The target was a DUF2508 domain-containing protein from Bacillota.

Target sequence: MPKTAAREQHVNASDLSPEQQKLLRDVLKAREEWRAAHSYFNNASDPALVDHAILLLEAAERKYMFLLKEAKAQGLTVDAF

Starting antibody Fv, with each chain numbered sequentially: VH: EVKLVESGGDLVKPGGSLKLSCAASGFDFDDYGMSWVRQTPDKRLEWVATIDNDRGEEYYPDSVKGRFTISRDNAKNTLYLQIDSLKSEDTAIYFCARITLSLAMDYWGQGTSVTVSS VL: DIVMTQSPATLSVTPGDRVSLSCRASQTVKRDLHWYQQKSHESPRLLIKFASRPESGIPSRFSGSGSGSDFTLSINSVEPEDVGVYYCQNSYEYPLTFGGGTKLEIK

A model of the two together, with the target as the first chain:
């Protein structure tokens, strides 16, 4: 029942530079920020608030896509998150 | 310029198999989720598969689950759809489409035609 | 599965008319509803995200409204180039589902 291949697929935080560890945390945080903005938008009832919520949602998506691209350029995988 | 080009559509018999390809260019392919959507002869659109860019998770409707397999090769910027146990109701134009977190399909290819006939 | 129902099936109009295309969901999709345009011999094109957010480059005559289960795509002055089929799409939950489409044509 050994699982040596599973260990090699998961990069632990101690193998990464401090900058890479922060980048991984920032990617995960940005994804959660997008989910929060999406929930906010879907639950907004005031028309003026809906207009502001969509701008927040677009900004959150752009931030996530930027950070994800940075992480992949450094060889960080989705499984390492 | 974002481009998506499907290929591999053909005339096949019921029970056969087919593998479709979608060549992507003009964007960082591995940053995006991808979907396949088919258009049947009556012009209805039906979503048939999604693969995300996060962990490569695959999603299918019940109508094709077990017969269709979506996959991607990020090194080749190519999306695939393996279609097994083909049925006459699988006759359609198959489009690949790019998605983001919204699951809206912001770019579509030109489509490739699959005809299942005895 | 969320069923998306579009009406009318066909809409025949004169250029300059204001038109409304209906999309109804069998259960709430909140604002997770997108609109597409498909012109003859072309692929679908995303018009509106999240019920009301136009995509970049979409003419200002197109607008979307609604939330929950009732949605409208409006064209405030139809142009001849708007001929085609319009589809709504649920993205609130899997499976992703499309409406049957509304064909817009010129008299």
């Amino acid at each position: 029942m050994p699982k040596t291949a599973a260990r090699e697929q998961h990069v632990n935080a101690s193998d990464l530079s401090p900058e890479q560890q922060k980048l991984l945390r920032d990617v995960l945080k940005a994804r959660e920020e997008w989910r929060a903005a999406h929930s906010y938008f879907n639950n907004a009832s005031d028309p003026a608030l809906v207009d502001h919520a969509i701008l927040l949602l677009e900004a959150a998506e752009r931030k996530y896509m930027f950070l994800l691209k940075e992480a992949k350029a450094q060889g960080l995988t989705v499984d390492a998150f | 310029e974002v481009k998506l080009v499907e290929s591999g559509g053909d005339l096949v018999k019921p029970g056969g198999s087919l593998k479709l390809s979608c060549a992507a260019s003009g964007f960082d392919f591995d940053d995006y989720g991808m979907s396949w959507v088919r258009q049947t002869p009556d012009k209805r659109l039906e979503w048939v598969a999604t693969i995300d860019n996060d962990r490569g998770e695959e999603y299918y409707p019940d109508s094709v689950k077990g017969r269709f397999t979506i996959s991607r090769d990020n090194a080749k910027n190519t999306l695939y759809l393996q279609i097994d146990s083909l049925k006459s109701e699988d006759t359609a134009i198959y489009f690949c489409a790019r998605i983001t977190l919204s699951l809206a399909m912001d770019y579509w290819g030109q489509g490739t035609s699959v005809t299942v006939s005895s | 599965d969320i069923v998306m129902t579009q009406s009318p099936a066909t809409l025949s109009v004169t250029p300059g008319d204001r038109v409304s295309l209906s999309c109804r969901a069998s259960q709430t999709v909140k604002r997770d509803l997108h609109w597409y345009q498909q012109k003859s011999h072309e692929s679908p094109r995303l018009l509106i995200k999240f019920a009301s957010r136009p995509e970049s480059g979409i003419p200002s005559r197109f607008s979307g409204s609604g939330s929950g289960s009732d949605f409208t795509l409006s064209i405030n002055s139809v142009e001849p180039e708007d001929v085609g089929v319009y589809y709504c799409q649920n993205s609130y939950e899997y499976p992703l589902t499309f409406g049957g489409g509304t064909k817009l044509e010129i008299k």

Every structure here, and every gain, loss or lack of change, is a computational estimate rather than a measurement.

Round 1 applied heavy p.Asp28Val/p.Asp54Ser to the starting design, the initial incumbent (the best design so far). Heavy Asp28 had formed a salt bridge with target Lys69, and heavy Asp54 another with target Arg31 while resting against Val78. The variant was predicted to bind worse. The pose shifted, the valine found no stable partner, and the serine only grazed target Val78 and Asp79. Losing two charge pairs without replacement probably explained the decline.

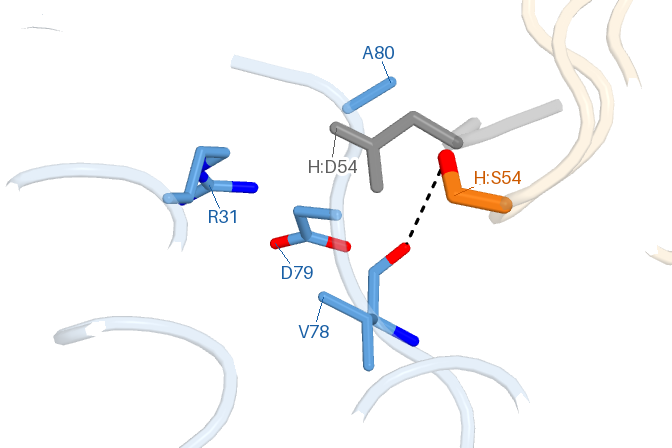
Heavy p.Asp54Ser near target Arg31, Val78 and Asp79, with the old side chain gray, the new one orange and target residues blue. Each close-up shows one of several predicted models, with close polar atoms joined by dashes; the text goes by what most predictions agree on, which may be fewer bonds.

Round 2 tested heavy p.Asp30Glu/p.Leu101Tyr. Heavy Asp30 had touched target Lys72, with a backbone hydrogen bond, and heavy Leu101 had lain against target Trp34 and Tyr64. The pair was predicted to be severely damaging. No reliable pose emerged, so the idea that tyrosine crowded the two target rings remained conjecture.

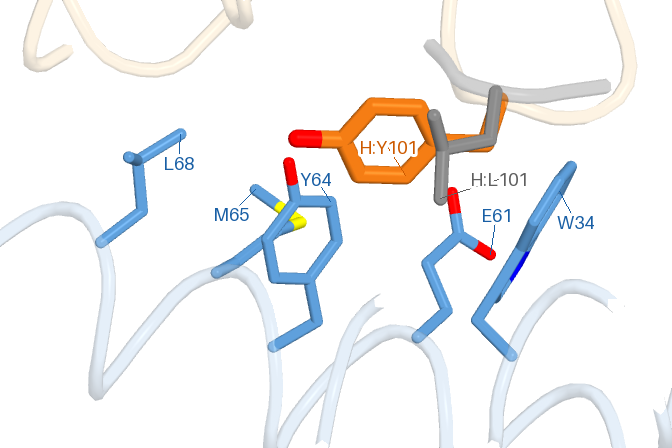
Heavy p.Leu101Tyr with target Trp34, Glu61 and Tyr64.

Round 3 combined heavy p.Thr100Ile with light p.Lys30Tyr. The threonine had hydrogen-bonded to target Glu61, while the lysine had touched target Asn42 and bonded to Asn43. The mutations were predicted to destabilize the complex. In a shifted pose, the isoleucine hardly reached Glu61 and the tyrosine kept only the Asn42 contact. A new salt bridge from heavy Asp31 to target Lys69 apparently could not offset the two lost hydrogen bonds.

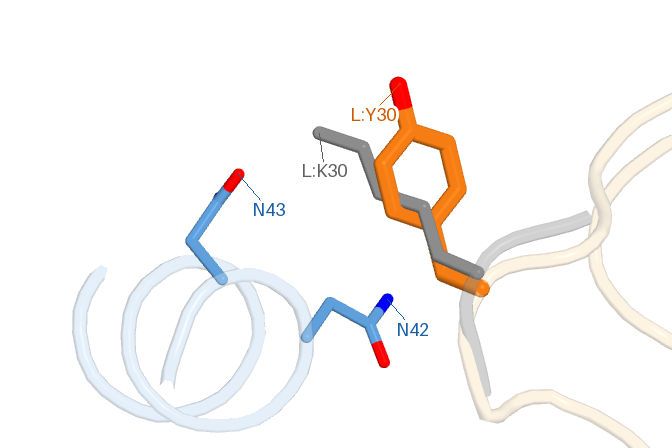
Light p.Lys30Tyr with target Asn42 and Asn43.

Round 4 introduced light p.Arg31Val/p.Arg53Glu. Light Arg31 had hydrogen-bonded to the backbone of target Phe41 and Ala44, touched Phe41 and Val50, and bonded through its own backbone to Asn42. Light Arg53 had lain along target Ile54 and formed a salt bridge with Glu58. This design was predicted to bind far worse, and it could not be placed with confidence. Setting a glutamate opposite target Glu58 plausibly caused repulsion, although the valine may also have contributed.

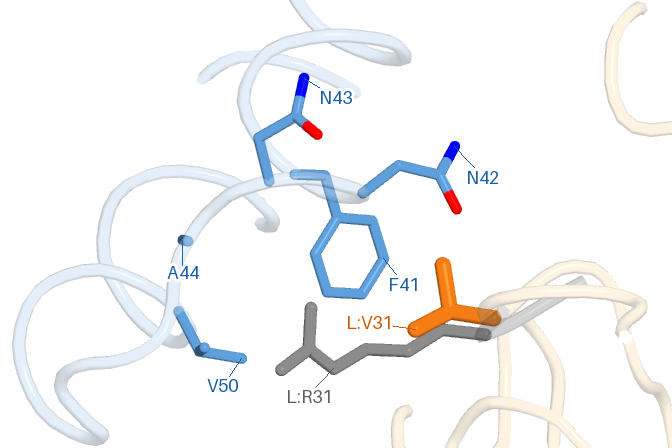
Light p.Arg31Val with target Phe41, Asn42, Ala44 and Val50.

In round 5 the mutations were heavy p.Asp31Ser/p.Asp54Tyr. Heavy Asp31 had only skimmed target Met65, Leu68, Lys69 and Lys72, whereas heavy Asp54 had paired with target Arg31 and touched Val78. The pair was predicted to be highly advantageous, and this design became the incumbent. The serine stayed peripheral, but the tyrosine settled against target Leu28, Arg31 and Val78. As the pose adjusted, heavy Asn53 reached target Leu68 and heavy Arg55 bonded to the backbone of target Phe81. An aromatic ring probably suited this largely nonpolar patch better than a carboxylate, though the mutations' shares could not be separated.

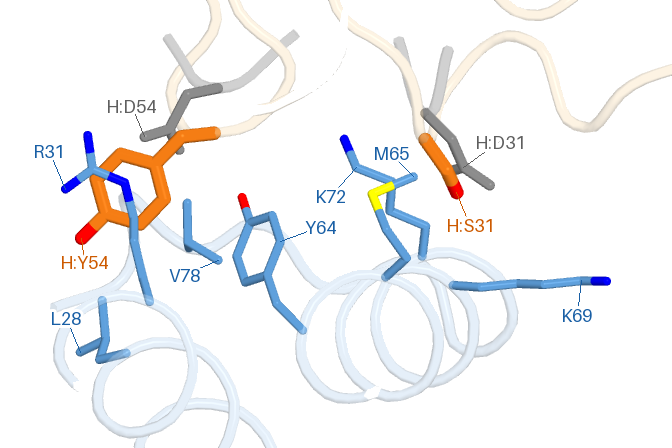
Heavy p.Asp31Ser/p.Asp54Tyr with target Leu28, Arg31, Met65, Lys69 and Val78.

Round 6 tried heavy p.Arg55Pro/p.Thr100Leu on the new incumbent. The arginine had touched target Asp79 and bonded to the Phe81 backbone, and the threonine had bonded to target Glu61. The result was predicted to bind worse. The proline met target Asp79 and Ala80, the leucine scarcely met Glu61, and a shift drew heavy Tyr54 off target Leu28. Neither new side chain could donate a hydrogen bond, and proline may also have constrained the loop.

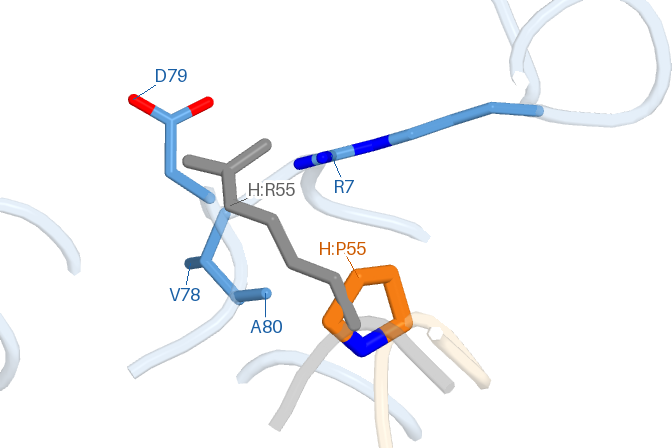
Heavy p.Arg55Pro near target Val78, Asp79 and Ala80, with the old binder laid onto the new pose.

Round 7 paired heavy p.Leu101Met with light p.Phe50Leu. Heavy Leu101 had sat against target Trp34 and Tyr64, with a backbone hydrogen bond to Glu61, and light Phe50 had covered target Phe41, Ile54 and Leu57. The changes were predicted to stabilize the complex, and both were carried forward. The methionine kept its predecessor's contacts and added packing against Glu61. The new leucine held Phe41 and Ile54 but not Leu57, and heavy Thr100 lost its bond to Glu61. Flexible aliphatic side chains may have fitted more comfortably, but the contacts did not clearly explain the gain.

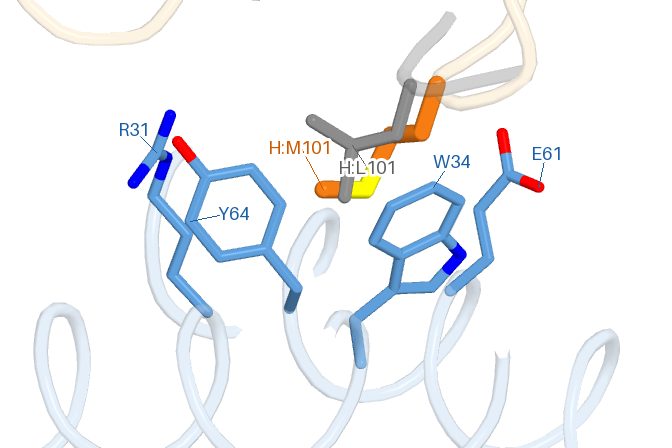
Heavy p.Leu101Met with target Trp34, Glu61 and Tyr64.

Round 8 brought together heavy p.Asp30Ser and light p.Arg31Asn. The aspartate had engaged target Lys72, and the arginine had spanned target Phe41, Asn42, Ala44 and Val50. The combination was predicted to be damaging. The serine all but lost Lys72, the asparagine retained only Phe41 and Asn42, and light Leu50 left target Ile54. The weakened hold on Lys72 was one possible cause, but neither mutation was tested alone.

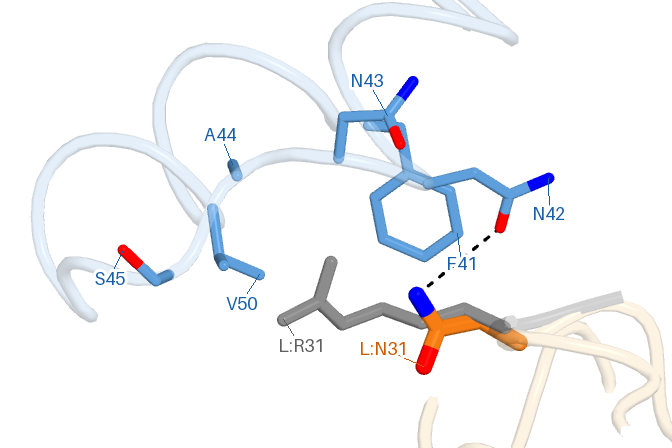
Light p.Arg31Asn with target Phe41, Asn42, Ala44 and Val50.

Round 9 made heavy p.Met101Leu and light p.Arg31Lys. The methionine had contacted target Trp34, Glu61 and Tyr64, and the arginine had bonded to target Phe41, Asn42 and Ala44 while touching Val50. The variant was predicted to bind worse than the incumbent. The lysine preserved the hydrogen bonds but missed Val50, and light Leu50 again left target Ile54. Heavy Leu101 added target Met65 but lacked the backbone bond to Glu61. These modest differences pointed to no single cause.

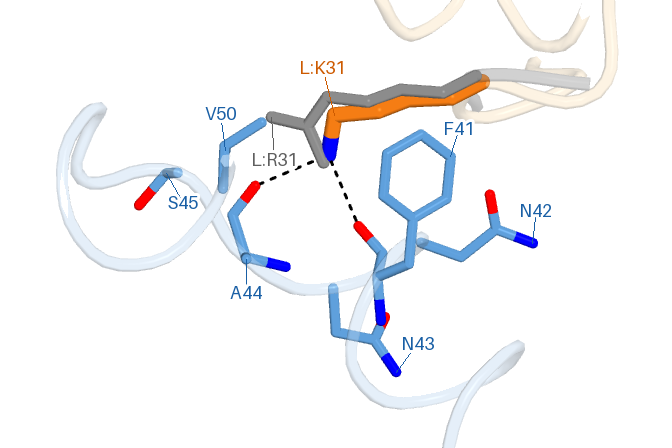
Light p.Arg31Lys with target Phe41, Asn42, Ala44 and Val50.

Round 10 examined heavy p.Asp28Thr/p.Gly56Asp. Heavy Asp28 had been resting against target Lys69, and the glycine had no lasting target contact. The pair was predicted to be tolerated, with no gain to displace the incumbent. The threonine still touched Lys69 and the new aspartate stayed clear of the target, suggesting that heavy position 28 did not need a charge in this pose.

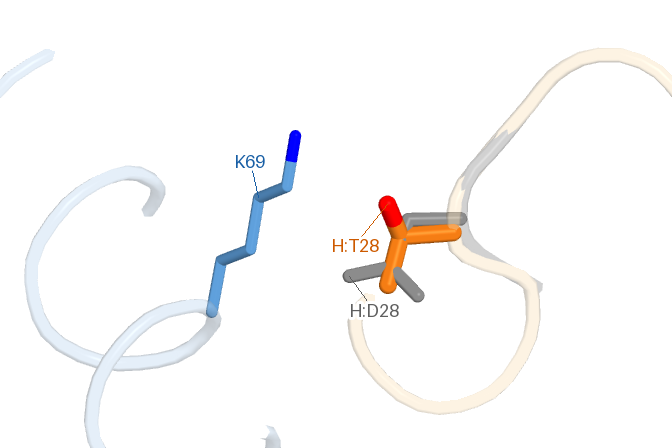
Heavy p.Asp28Thr with target Lys69.

Round 11 substituted heavy p.Gly56Val/p.Glu57Leu, at two positions that had made no consistent contact with the target. The mutations were predicted to destabilize the complex greatly. The valine met target Arg7 and the leucine brushed it, but the pose moved: heavy Tyr54 lost target Leu28 and Arg31, and heavy Asn53 lost target Leu68. The hydrophobic pair may have reshaped or redirected CDR-H2 at the expense of its neighbors.

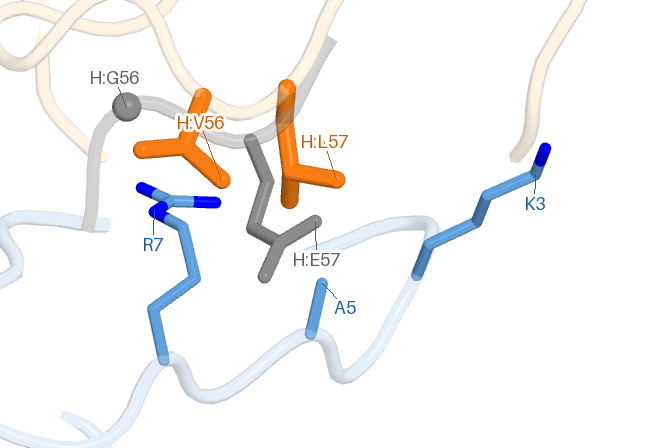
Heavy p.Gly56Val/p.Glu57Leu with target Lys3, Ala5 and Arg7.

Round 12 joined heavy p.Glu57Asp to light p.Arg31Gly. The glutamate had no steady partner, whereas the arginine had reached target Phe41, Asn42, Ala44 and Val50. The design was predicted to bind about as well as the incumbent, which was kept. The aspartate made no lasting contact, the glycine retained just the backbone bond to Asn42, and light Asp32 gained packing against target His38. The arginine side chain therefore seemed dispensable here, despite its extensive contacts.

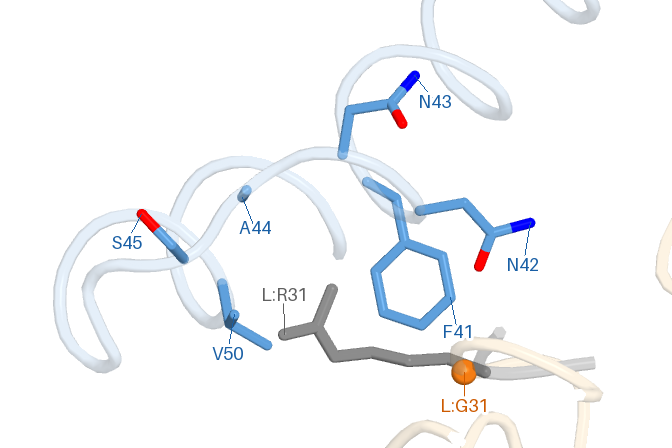
Light p.Arg31Gly with target Phe41, Asn42, Ala44 and Val50.

Round 13 consisted of heavy p.Glu58Asp and light p.Asp32Gln. The glutamate had stood apart from the target, and the aspartate had hydrogen-bonded to target His38 and Asn42. These mutations were predicted to be highly damaging. Heavy Asp58 remained uninvolved, and the glutamine kept both bonds and added packing. However, heavy Asn53 lost target Leu68, and heavy Met101 lost its backbone bond to target Glu61. The longer, neutral side chain may have strained the fit, though its local contacts gave no sign of this.

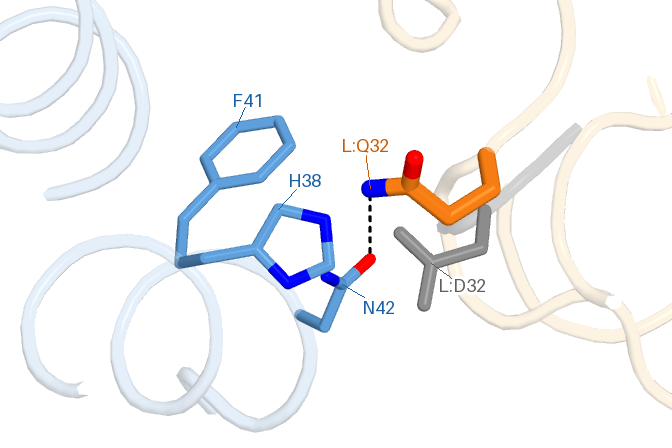
Light p.Asp32Gln with target His38, Phe41 and Asn42.

Round 14 tested heavy p.Tyr54Gln with light p.Leu50Ala. The tyrosine had covered target Leu28, Arg31 and Val78, and the leucine had covered target Phe41 and Ile54. The variant was predicted to bind worse. The pose shifted, the glutamine made only a hydrogen bond to target Tyr64, and the alanine reached only Phe41. Reduced nonpolar packing by both chains was the likely reason.

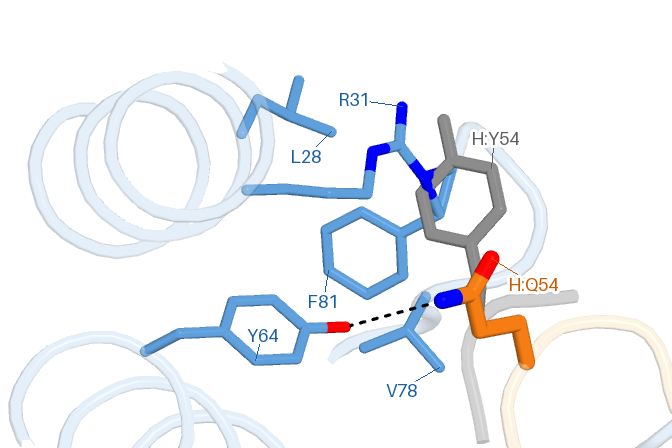
Heavy p.Tyr54Gln with target Leu28, Arg31, Tyr64 and Val78.

Round 15 applied heavy p.Gly56Asp/p.Met101Leu. The glycine had no regular partner, and the methionine had lain against target Trp34, Glu61 and Tyr64. The complex was predicted to be about equally stable, so the incumbent stayed. The leucine reproduced the methionine's contacts, including the backbone bond to Glu61, and heavy Arg55 gained a salt bridge with target Asp79. Heavy Asp56 again stayed off the target, so leucine and methionine appeared roughly interchangeable at heavy position 101.

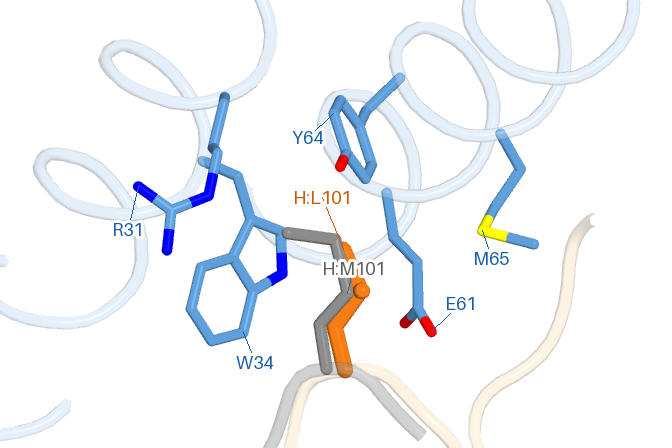
Heavy p.Met101Leu with target Trp34, Glu61 and Tyr64.

In round 16 the changes were heavy p.Ser31Asp/p.Met101Leu. The serine had skirted target Met65, Leu68, Lys69 and Lys72, and the methionine had touched target Trp34, Glu61 and Tyr64. This pair was predicted to destabilize the complex. The aspartate formed a salt bridge with Lys69, but heavy Asn53 left target Leu68 and the leucine lacked the backbone bond to Glu61. Since leucine had been tolerated in round 15, the aspartate was the likelier cause, perhaps because a charge was costly beside nonpolar Met65 and Leu68.

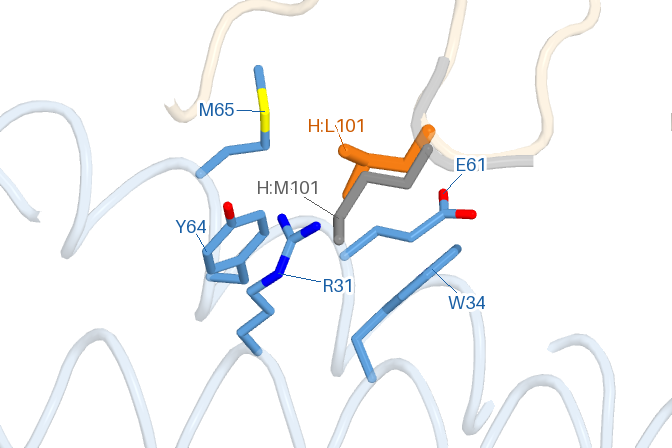
Heavy p.Met101Leu with target Trp34, Glu61, Tyr64 and Met65.

Round 17 combined heavy p.Ser31Glu and light p.Arg31Leu. The serine had been at the fringe of target Met65 and Lys69, and the arginine had engaged target Phe41, Asn42, Ala44 and Val50. The design was predicted to bind much worse. The glutamate pressed against Met65 and Lys69 without a salt bridge, and the leucine kept only Phe41 and Asn42. Because glycine had been tolerated at light position 31, an unpaired charge or an ill-fitting leucine seemed a better explanation than the missing arginine.

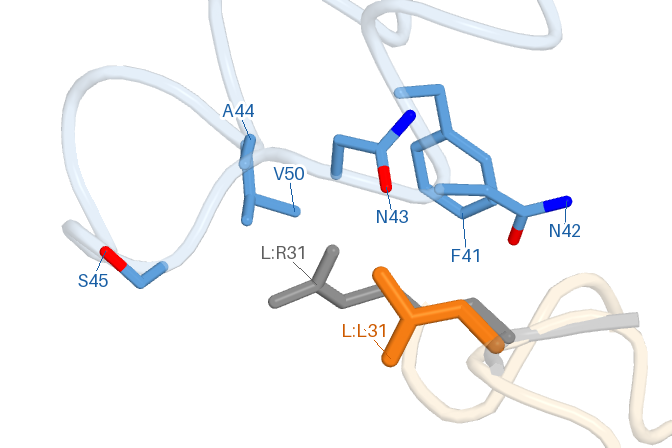
Light p.Arg31Leu with target Phe41, Asn42, Ala44 and Val50.

Round 18 introduced heavy p.Tyr54Glu/p.Arg55Phe. The tyrosine had rested on target Leu28, Arg31 and Val78, and the arginine had bonded to the backbone of target Phe81. The mutations were predicted to be damaging. In a shifted pose, the glutamate kept Val78, formed a salt bridge with Arg31 and bonded to target Tyr64, while the phenylalanine touched target Arg7 and Val78. These gains apparently did not repay the lost contacts with target Leu28, Leu68 and Phe81.

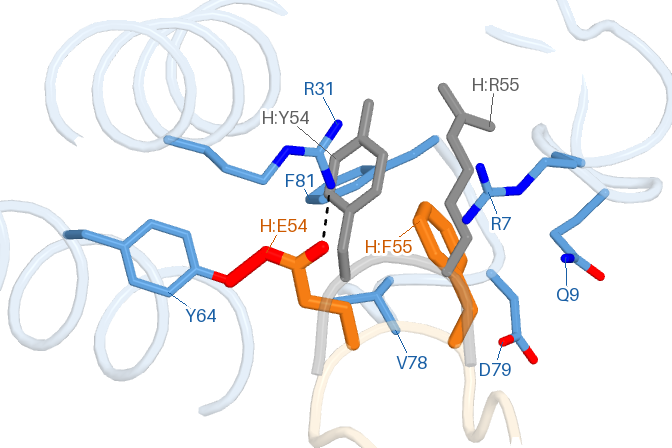
Heavy p.Tyr54Glu/p.Arg55Phe with target Arg7, Arg31, Tyr64, Val78 and Phe81.

The best design overall came from round 7 and carried heavy p.Asp31Ser/p.Asp54Tyr/p.Leu101Met and light p.Phe50Leu. It had a confidently modelled interface and was predicted to bind far better than the starting Fv.

Final sequence: VH: EVKLVESGGDLVKPGGSLKLSCAASGFDFDSYGMSWVRQTPDKRLEWVATIDNYRGEEYYPDSVKGRFTISRDNAKNTLYLQIDSLKSEDTAIYFCARITMSLAMDYWGQGTSVTVSS VL: DIVMTQSPATLSVTPGDRVSLSCRASQTVKRDLHWYQQKSHESPRLLIKLASRPESGIPSRFSGSGSGSDFTLSINSVEPEDVGVYYCQNSYEYPLTFGGGTKLEIK

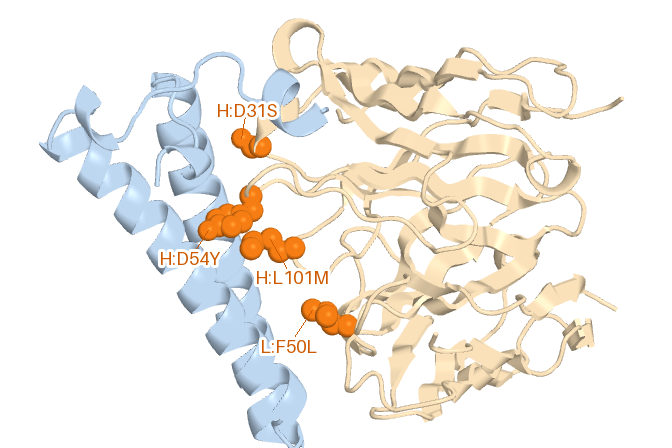
The whole final complex, with the target pale blue, the binder pale orange and the side chains that differ from the start as orange spheres.

The predictions favored nonpolar packing at three sites: tyrosine at heavy 54 against target Leu28, Arg31 and Val78, methionine or leucine at heavy 101 against target Trp34 and Tyr64, and leucine at light 50 against target Phe41 and Ile54. Around these, they favored a small, neutral serine at heavy 31 and the existing polar pairs: heavy Asp30 with target Lys72, heavy Arg55 with the target Phe81 backbone, light Lys30 with target Asn43, light Asp32 with target His38 and Asn42, and light Arg53 with target Glu58. Light 31 accepted arginine or glycine, both retaining a backbone bond to target Asn42.

Because the mutations came in pairs, each preference remained an inference. The predictions argued against acids at heavy 31 or light 53, small or nonaromatic polar residues at heavy 54, tyrosine at heavy 101, larger aliphatic residues in place of heavy Thr100, and a hydrophobic pair at heavy 56 and 57. They also argued against giving up well-fitted packing for an extra salt bridge.